Scientist: The target is an SseB protein N-terminal domain-containing protein from Vagococcus: MFKELETELKTAEPKDFLTLLKEKEISDYKGYLLFNLTNIESNFYQNLEFLKDDDIWLQEELKDYAIVAQTIDNDYVLATDTSVLVIPYSLNKKDSEFFELSSIDFFIQLEEKNLNSNILAS

The starting nanobody, numbered sequentially along its chain, is: QVQLVESGGGLVQPGGSLRLSCAASGFTLSKYYTGWFRQDPGKEREFVAALASKSGFTAYADSVKGRFTISRDNAKNTLYLQMNNPKPEDTAVYYCARIDDTVLRFSPESWDYWGQGTQVTVSS

In silico complex, binder last:
């Protein structure tokens, strides 16, 4: 799925990835990863503000990231054009995982079972 | 042979500054996730700061954010921790470390190579 989408992407920007998924009417991957959910950003940042403590990401730390997916377990996948940050449902900074990959390369590796994540199911 | 050697520790006054250095040999620092941890006697190592290999991404423990800065000099193959406005709570042995994986994680068990450490003491 994602490998075929790669040839249609014009940039590595997460916005282009999400737009392509919407144009293709792809709302999920195997019912596990959910894309383009309504209100996902407002809900995510409300949860950060509600849970704020020493081990939680701050909104200013994430300002350059777009939310590209949420799992059915309420984990979040955030991305820039060069990186992906996987944040577990607890929103704990110390339990998060950082990858120097574009969104499309990240999801290709996940689909091919080459992604080393303790958060995301492969 | 991979080696990480910390230096620059010592006694510092609260509100002062100190810069720790980590000289790397046997590998190119800029190709790996690298970072700093610290440890009190009898406790587990605690995450301080991390630096990504390509993107310049940095992460800090909340207890040091805004006061400490991680950086790297690629020509010297050296990682730094600039410690501004240190507090007595920052007293610890500081360790430089490297991850052998493509994923950056913050728990100490995810880090594969460690220096021998340098003592930092912040007077009270």
């Amino acid at each position: 799925m994602f490998k075929e989408l790669e040839t249609e992407l014009k940039t590595a920007e997460p916005k282009d990835f999400l737009t392509l998924l919407k144009e293709k009417e792809i709302s999920d991957y195997k019912g596990y990863l959910l894309f383009n959910l309504t209100n996902i950003e407002s809900n995510f940042y409300q949860n950060l503000e509600f849970l704020k403590d020493d081990d939680i990401w701050l909104q200013e730390e994430l300002k350059d990231y777009a939310i590209v997916a949420q799992t059915i377990d309420n984990d979040y996948v955030l991305a820039t054009d060069t990186s992906v940050l996987v944040i577990p449902y607890s929103l704990n900074k110390k339990d998060s995982e950082f990858f120097e990959l574009s969104s499309i390369d990240f999801f290709i590796q996940l689909e091919e079972k080459n992604l080393n994540s303790n958060i995301l199911a492969s | 042979q991979v080696q990480l050697v910390e230096s620059g520790g010592g006694l510092v006054q609260p509100g002062g500054s100190l810069r720790l250095s980590c000289a790397a040999s046997g590998f190119t620092l800029s190709k790996y996730y690298t970072g700093w941890f610290r440890q009190d006697p009898g406790k587990e190592r605690e995450f301080v700061a991390a630096l990504a290999s390509k993107s310049g991404f940095t992460a800090y423990a909340d207890s040091v954010k805004g006061r400490f800065t991680i950086s790297r000099d690629n020509a010297k193959n050296t990682l730094y921790l600039q410690m501004n406005n240190p507090k007595p709570e920052d007293t610890a042995v500081y360790y430089c470390a490297r991850i052998d994986d493509t994923v950056l994680r913050f728990s100490p068990e995810s880090w594969d190579y460690w220096g021998q450490g340098t003592q930092v003491t912040v007077s009270s």

Colleague: All structures and binding effects here are predicted rather than measured.

Scientist: The first mutant has arginine in place of Ser55 and tyrosine in place of Phe57. Ser55 hydrogen-bonds to the target's Glu100, and Phe57 rests against its Phe98. Would binding suffer?

Colleague: Yes, predicted binding suffers badly. Tyr57 adds a hydrogen bond to the target's Tyr65, but Arg55 holds Glu100 only through its backbone, and some framework contacts disappear. The serine hydroxyl may matter more than a complementary charge. The start remains the working design.

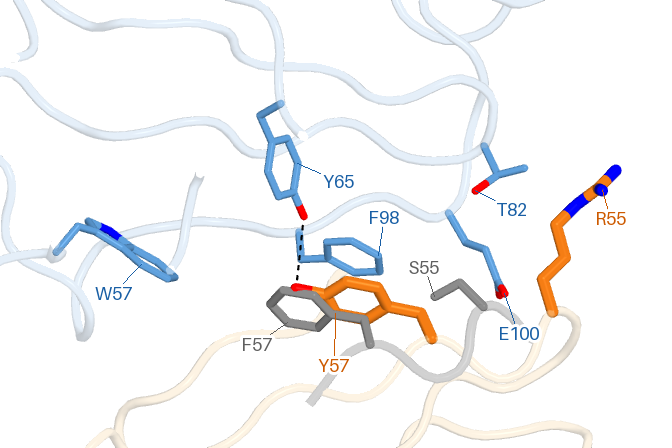
Arginine at 55 and tyrosine at 57 near target Tyr65, Phe98 and Glu100, with old side chains gray, new ones orange and target residues blue. Dashes in these pictures mark polar contacts in a single prediction; the description keeps to bonds found in a majority of the models.

Scientist: Val103 touches the target's Glu97, Phe99 and Asn116, while Arg105 salt-bridges Glu97 and hydrogen-bonds to Asn116. Are alanine in place of Val103 and lysine in place of Arg105 worth keeping?

Colleague: No, predicted binding declines sharply. Alanine reaches only Phe99, and lysine loses the salt bridge and one hydrogen bond. Positive charge alone apparently cannot replace arginine's branched tip, though the lost valine packing may also count.

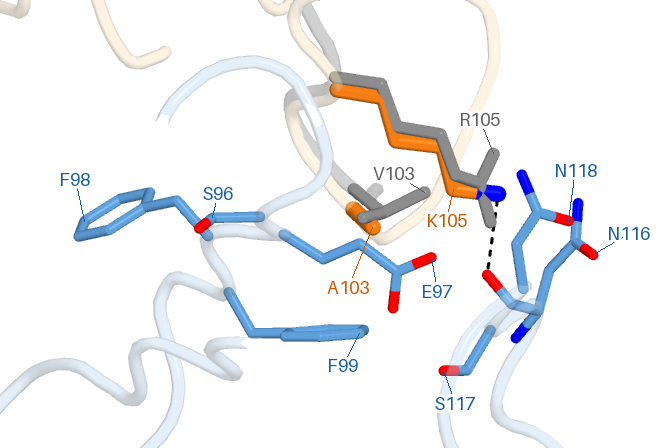
Alanine at 103 and lysine at 105 near target Glu97, Phe99 and Asn116.

Scientist: Tyr33 and Ser53 both hydrogen-bond to the target's Glu100, and Tyr33 also contacts its Phe98. Would aspartate in place of each make the binder worse or better?

Colleague: Much worse, by prediction. The hydrogen bonds vanish, and both new carboxylates sit near Glu100, which probably repels them.

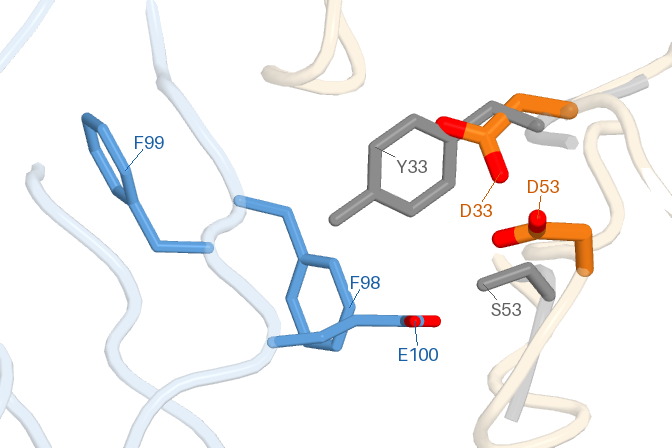
Aspartates at 33 and 53 near target Phe98 and Glu100.

Scientist: Take arginine in place of Tyr33, phenylalanine in place of Arg105 and lysine in place of Ser107, which grazes the target's Lys94. Is that deleterious?

Colleague: Yes, severely so in the model, which finds no reliable complex. Phenylalanine cannot salt-bridge the target's Glu97, and Lys107 might repel Lys94, but these are guesses.

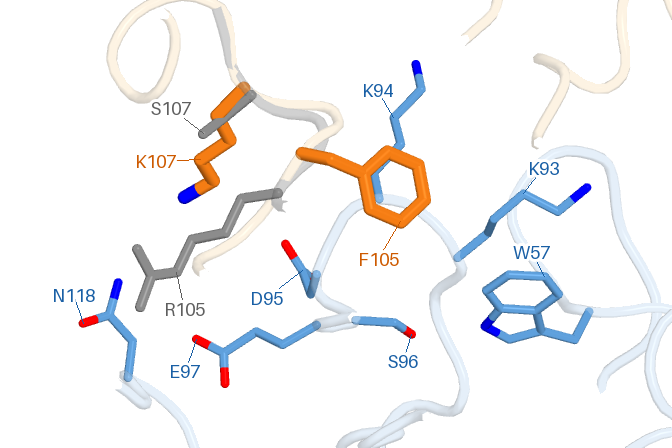
Phenylalanine at 105 and lysine at 107, overlaid on the earlier pose near target Lys94 and Glu97.

Scientist: Leu104 lies against the target's Phe98 and pairs with its backbone; Thr102 only brushes it. Do valine in place of Phe57, proline in place of Thr102 and glycine in place of Leu104 gain binding?

Colleague: No, they are predicted to lose a great deal, leaving the binder's placement uncertain. Smaller side chains may uncover Phe98, while proline and glycine could reshape CDR3.

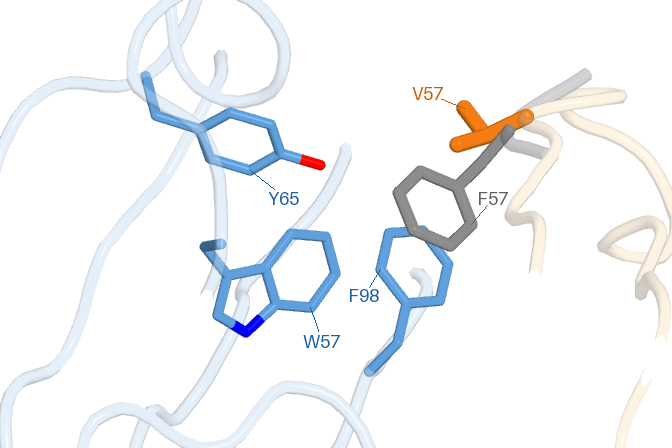
Valine at 57, overlaid on the earlier pose near target Trp57, Tyr65 and Phe98.

Scientist: Back at the contacts to the target's Glu100, would binding suffer with leucine in place of Tyr33 and proline in place of Ser55?

Colleague: Yes, heavily, the prediction says. Leu33 touches only Glu100, and Pro55 makes no lasting contact. Proline lacks both a hydroxyl and a backbone NH, so it cannot donate serine's hydrogen bonds.

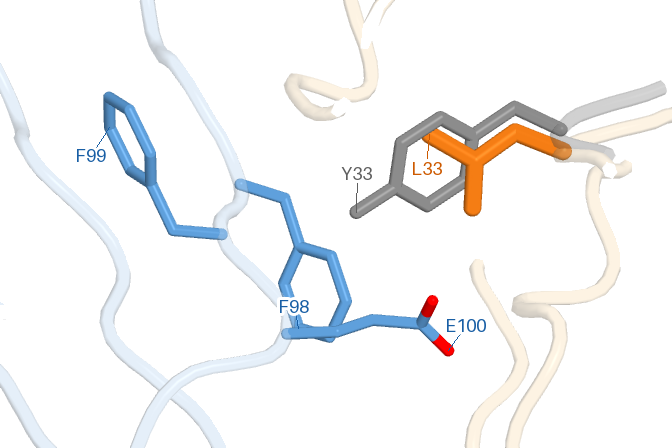
Leucine at 33 near target Phe98, Phe99 and Glu100.

Scientist: Phe106 sits against the target's Lys94 and Ser96, and Thr102 and Ser107 make only glancing contacts. Are valine in place of Thr102, isoleucine in place of Phe106 and leucine in place of Ser107 worth adopting?

Colleague: No, predicted binding falls steeply, with no convincing complex. Isoleucine may fit that surface less well than a flat ring, but no substitution is isolated.

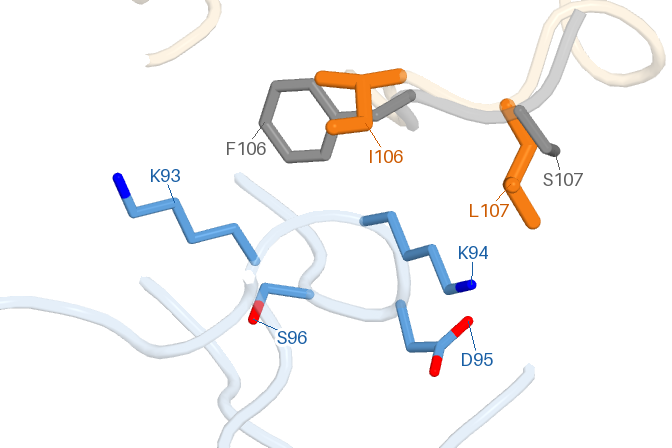
Isoleucine at 106 and leucine at 107 near target Lys94 and Ser96.

Scientist: Asp101 hydrogen-bonds to the target's Asn116, and Tyr33 spans its Phe98 and Glu100. Would histidine in place of Tyr33 and serine in place of Asp101 be worse or better?

Colleague: Better, by prediction, and this becomes the working design. Ser101 keeps the Asn116 bond, but His33 merely touches Glu100, and Ala52 and Ser53 each lose a Glu100 contact. The contacts don't explain the gain; removing a negative charge near an acidic target strand may help.

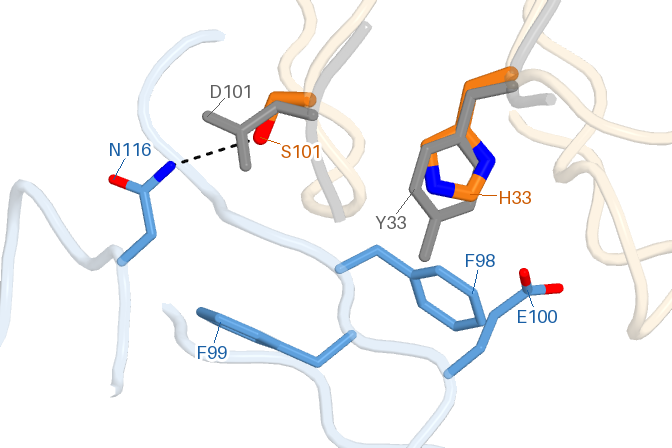
Histidine at 33 and serine at 101 near target Phe98, Glu100 and Asn116.

Scientist: On that design, consider threonine in place of Ser55, methionine in place of Phe57 and serine in place of Ile99. The first two positions meet the target's Glu100 and Phe98; Ile99 has no consistent contact. Is this deleterious?

Colleague: No, it is predicted to be advantageous, and all three carry forward into the working design. Thr55 preserves the Glu100 hydrogen bonds, Met57 still covers Phe98, Ser99 stays off the target, and Ser101 loses its Asn116 bond. Threonine might stiffen CDR2, but the source of the gain is unclear.

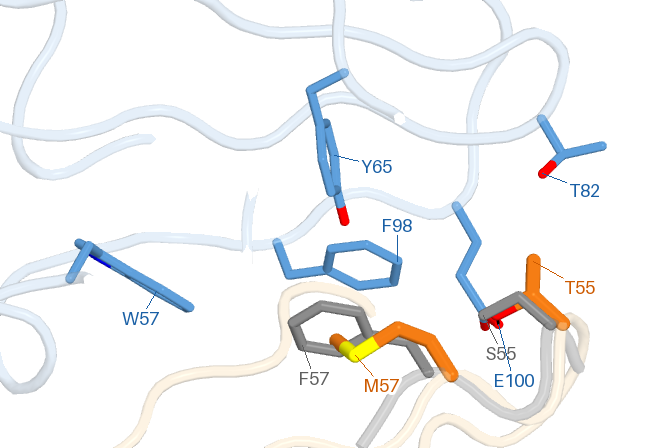
Threonine at 55 and methionine at 57 near target Phe98 and Glu100.

Scientist: Lys54 and Thr55 grip the target's Glu100, and Leu104 its Phe98. Do asparagine in place of Lys54, tyrosine in place of Thr55 and tyrosine in place of Leu104 gain binding?

Colleague: No, the predicted loss is large, and no dependable pose emerges. Either bulky ring could crowd a backbone hydrogen bond.

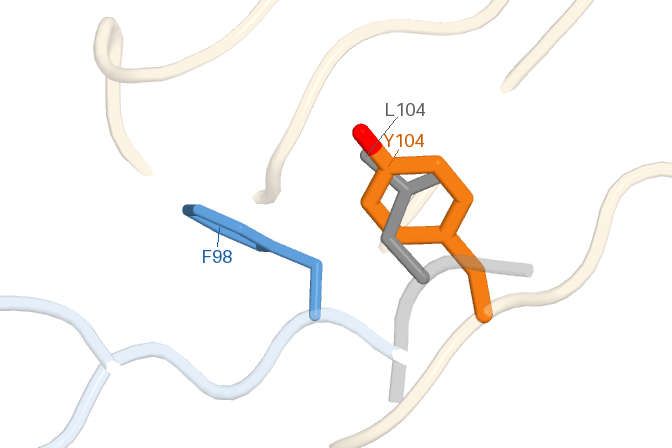
Tyrosine at 104 beside target Phe98.

Scientist: Would binding suffer with arginine in place of Lys54, valine in place of Thr102 and leucine in place of Arg105? The old residues meet the target's Glu100, Phe98 (faintly) and Glu97.

Colleague: Yes, greatly, in a prediction that cannot place the binder confidently. Leucine's inability to form the Glu97 salt bridge is a plausible cause.

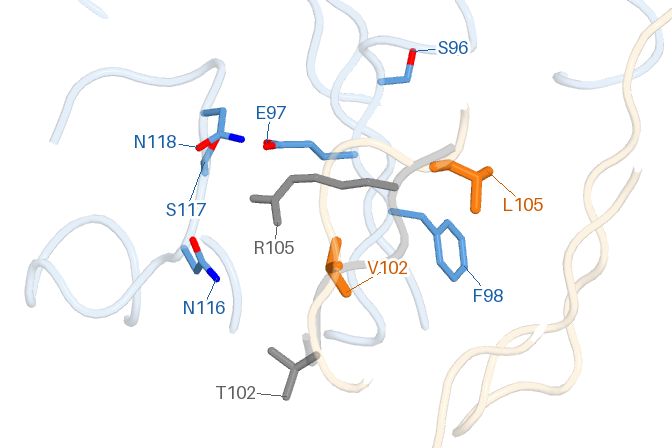
Valine at 102 and leucine at 105, overlaid on the earlier pose near target Glu97, Phe98 and Asn116.

Scientist: Lys54 and Arg105 lie against the target's Glu100 and Glu97. Are asparagine in place of Lys54 and glutamine in place of Arg105 worth keeping?

Colleague: No, predicted binding drops sharply. Asn54 retains lysine's contacts, whereas Gln105 loses the salt bridge and the bond to the target's Asn116 backbone. That points toward position 105, though both substitutions remove positive charge.

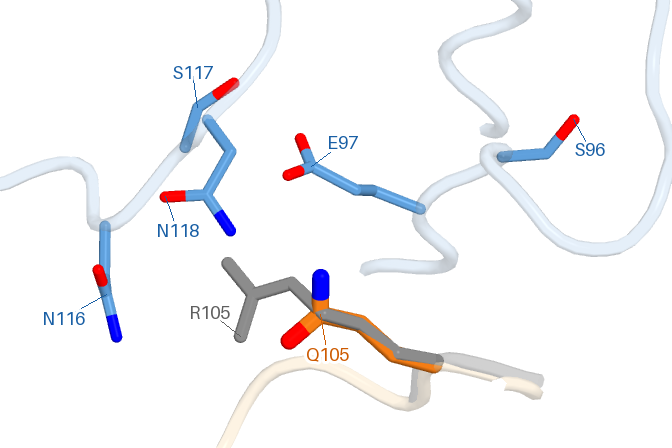
Glutamine at 105 near target Glu97 and Asn116.

Scientist: Ala52 now touches the target's Phe98, and Thr55 bonds to its Glu100. Would glycine in place of Ala52 and serine in place of Thr55 be worse or better?

Colleague: Far worse, as modelled. Ser55 keeps threonine's contacts, but Gly52 leaves Phe98 and scarcely reaches Glu100. Each substitution removes a methyl group, perhaps loosening the packing and the loop.

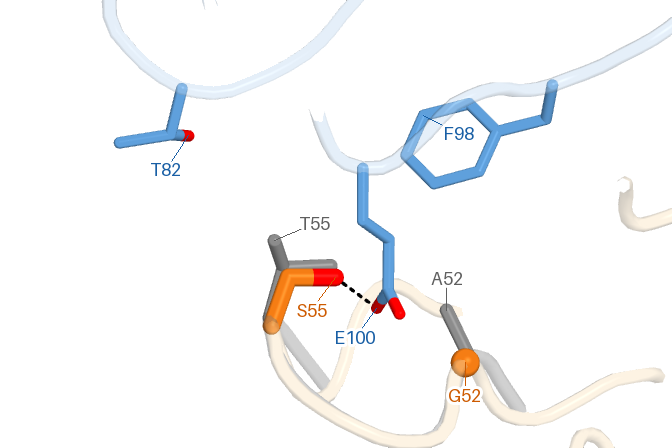
Glycine at 52 and serine at 55 near target Phe98 and Glu100.

Scientist: Are leucine in place of Lys54 and threonine in place of Leu104 deleterious, given the old contacts with the target's Glu100 and Phe98?

Colleague: Yes, strongly, by prediction, with no settled complex. Leucine removes a favorable charge, and threonine probably covers Phe98 poorly.

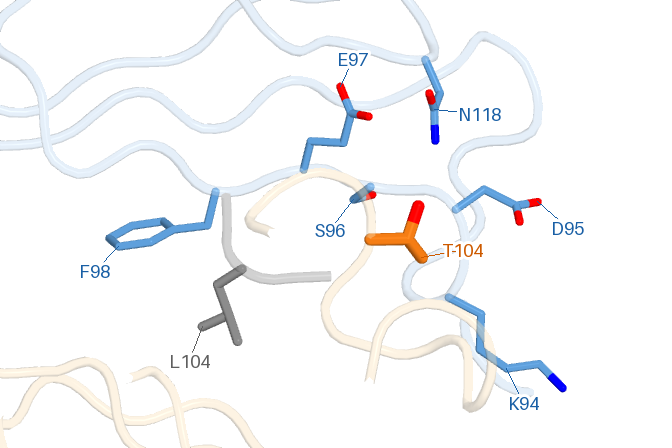
Threonine at 104, overlaid on the earlier pose near target Glu97 and Phe98.

Scientist: Leu104 meets the target's Phe98, while Phe106 and Ser107 adjoin its Lys94. Do phenylalanine in place of Leu104, glutamate in place of Phe106 and tryptophan in place of Ser107 gain binding?

Colleague: No, predicted binding falls a long way, and the pose is unresolved. Any attraction between Glu106 and Lys94 apparently fails to offset the altered packing.

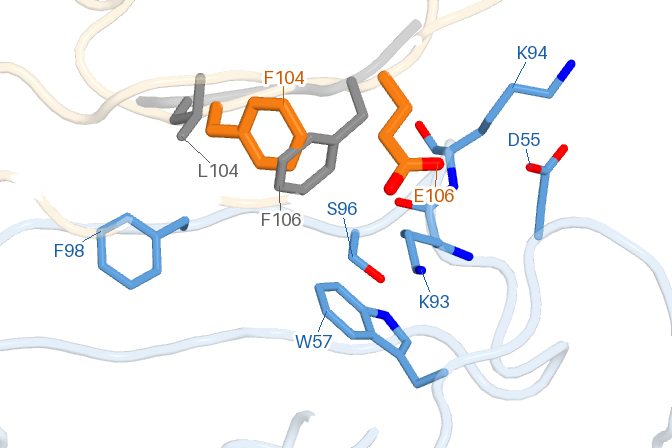
Phenylalanine at 104 and glutamate at 106, overlaid on the earlier pose near target Lys94, Ser96 and Phe98.

Scientist: Would binding suffer with isoleucine in place of Leu104 and leucine in place of both Arg105 and Phe106? That stretch runs along the target from Phe98 to Lys94.

Colleague: Yes, the expected loss is severe, without a trustworthy pose. These hydrophobic side chains supply neither arginine's polar bonds nor phenylalanine's flat face, which may explain it.

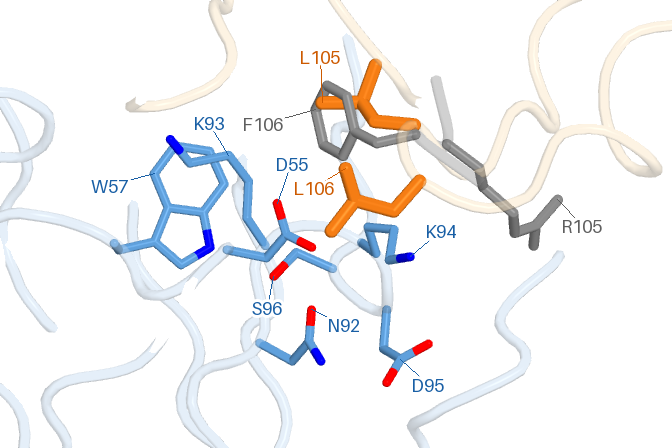
Leucines at 105 and 106, overlaid on the earlier pose near target Lys94 and Ser96.

Scientist: Are glutamine in place of Ala52, glutamine in place of Thr55 and methionine in place of Arg105 worth adopting? The old residues contact the target's Phe98, Glu100 and Glu97, respectively.

Colleague: No, predicted binding declines steeply, and the docking is uncertain. The glutamines may overfill tight spaces, and methionine is long but uncharged.

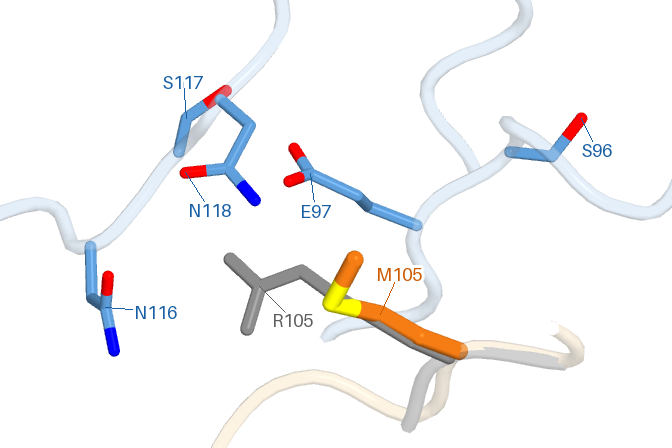
Methionine at 105, overlaid on the earlier pose near target Glu97 and Asn116.

Scientist: Which design comes out best overall?

Colleague: The working design with His33, Thr55, Met57, Ser99 and Ser101. It is predicted to bind better than the start, with a confidently modelled interface: QVQLVESGGGLVQPGGSLRLSCAASGFTLSKYHTGWFRQDPGKEREFVAALASKTGMTAYADSVKGRFTISRDNAKNTLYLQMNNPKPEDTAVYYCARSDSTVLRFSPESWDYWGQGTQVTVSS

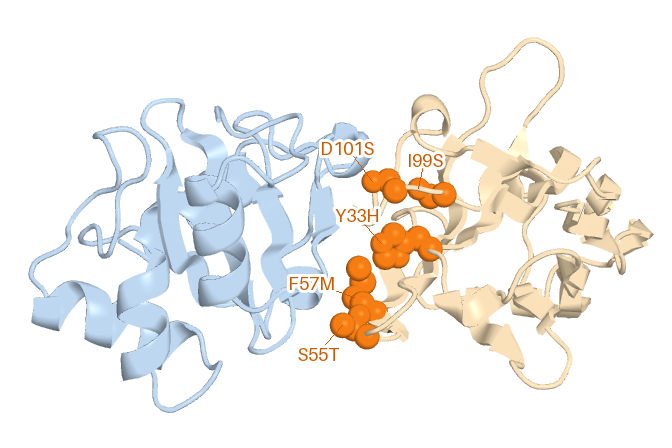
The final complex, with the target pale blue, the binder pale orange and the changed side chains as orange spheres.

Scientist: What does this target want from a binder?

Colleague: The predictions favor a binder built around the target's strand from Glu97 to Glu100. Glu100 takes hydrogen bonds from the backbone at binder positions 54 and 55 and from small hydroxyl side chains at 53 and 55, with His33 alongside. Phe98 suits nonpolar cover from Ala52, Met57 and Leu104, whose backbone also pairs with the strand. Glu97 favors arginine at 105, flanked in CDR3 by Val103 against the target's Phe99 and Phe106 against its Lys94 and Ser96. In the framework, Asp62 and Lys65 salt-bridge the target's Lys93 and Glu61.

The predictions discourage acids beside Glu100, proline or large side chains at 55, and replacing Lys54, Leu104, Arg105 or Phe106. Every mutant combines substitutions, so these preferences for individual positions remain inferences.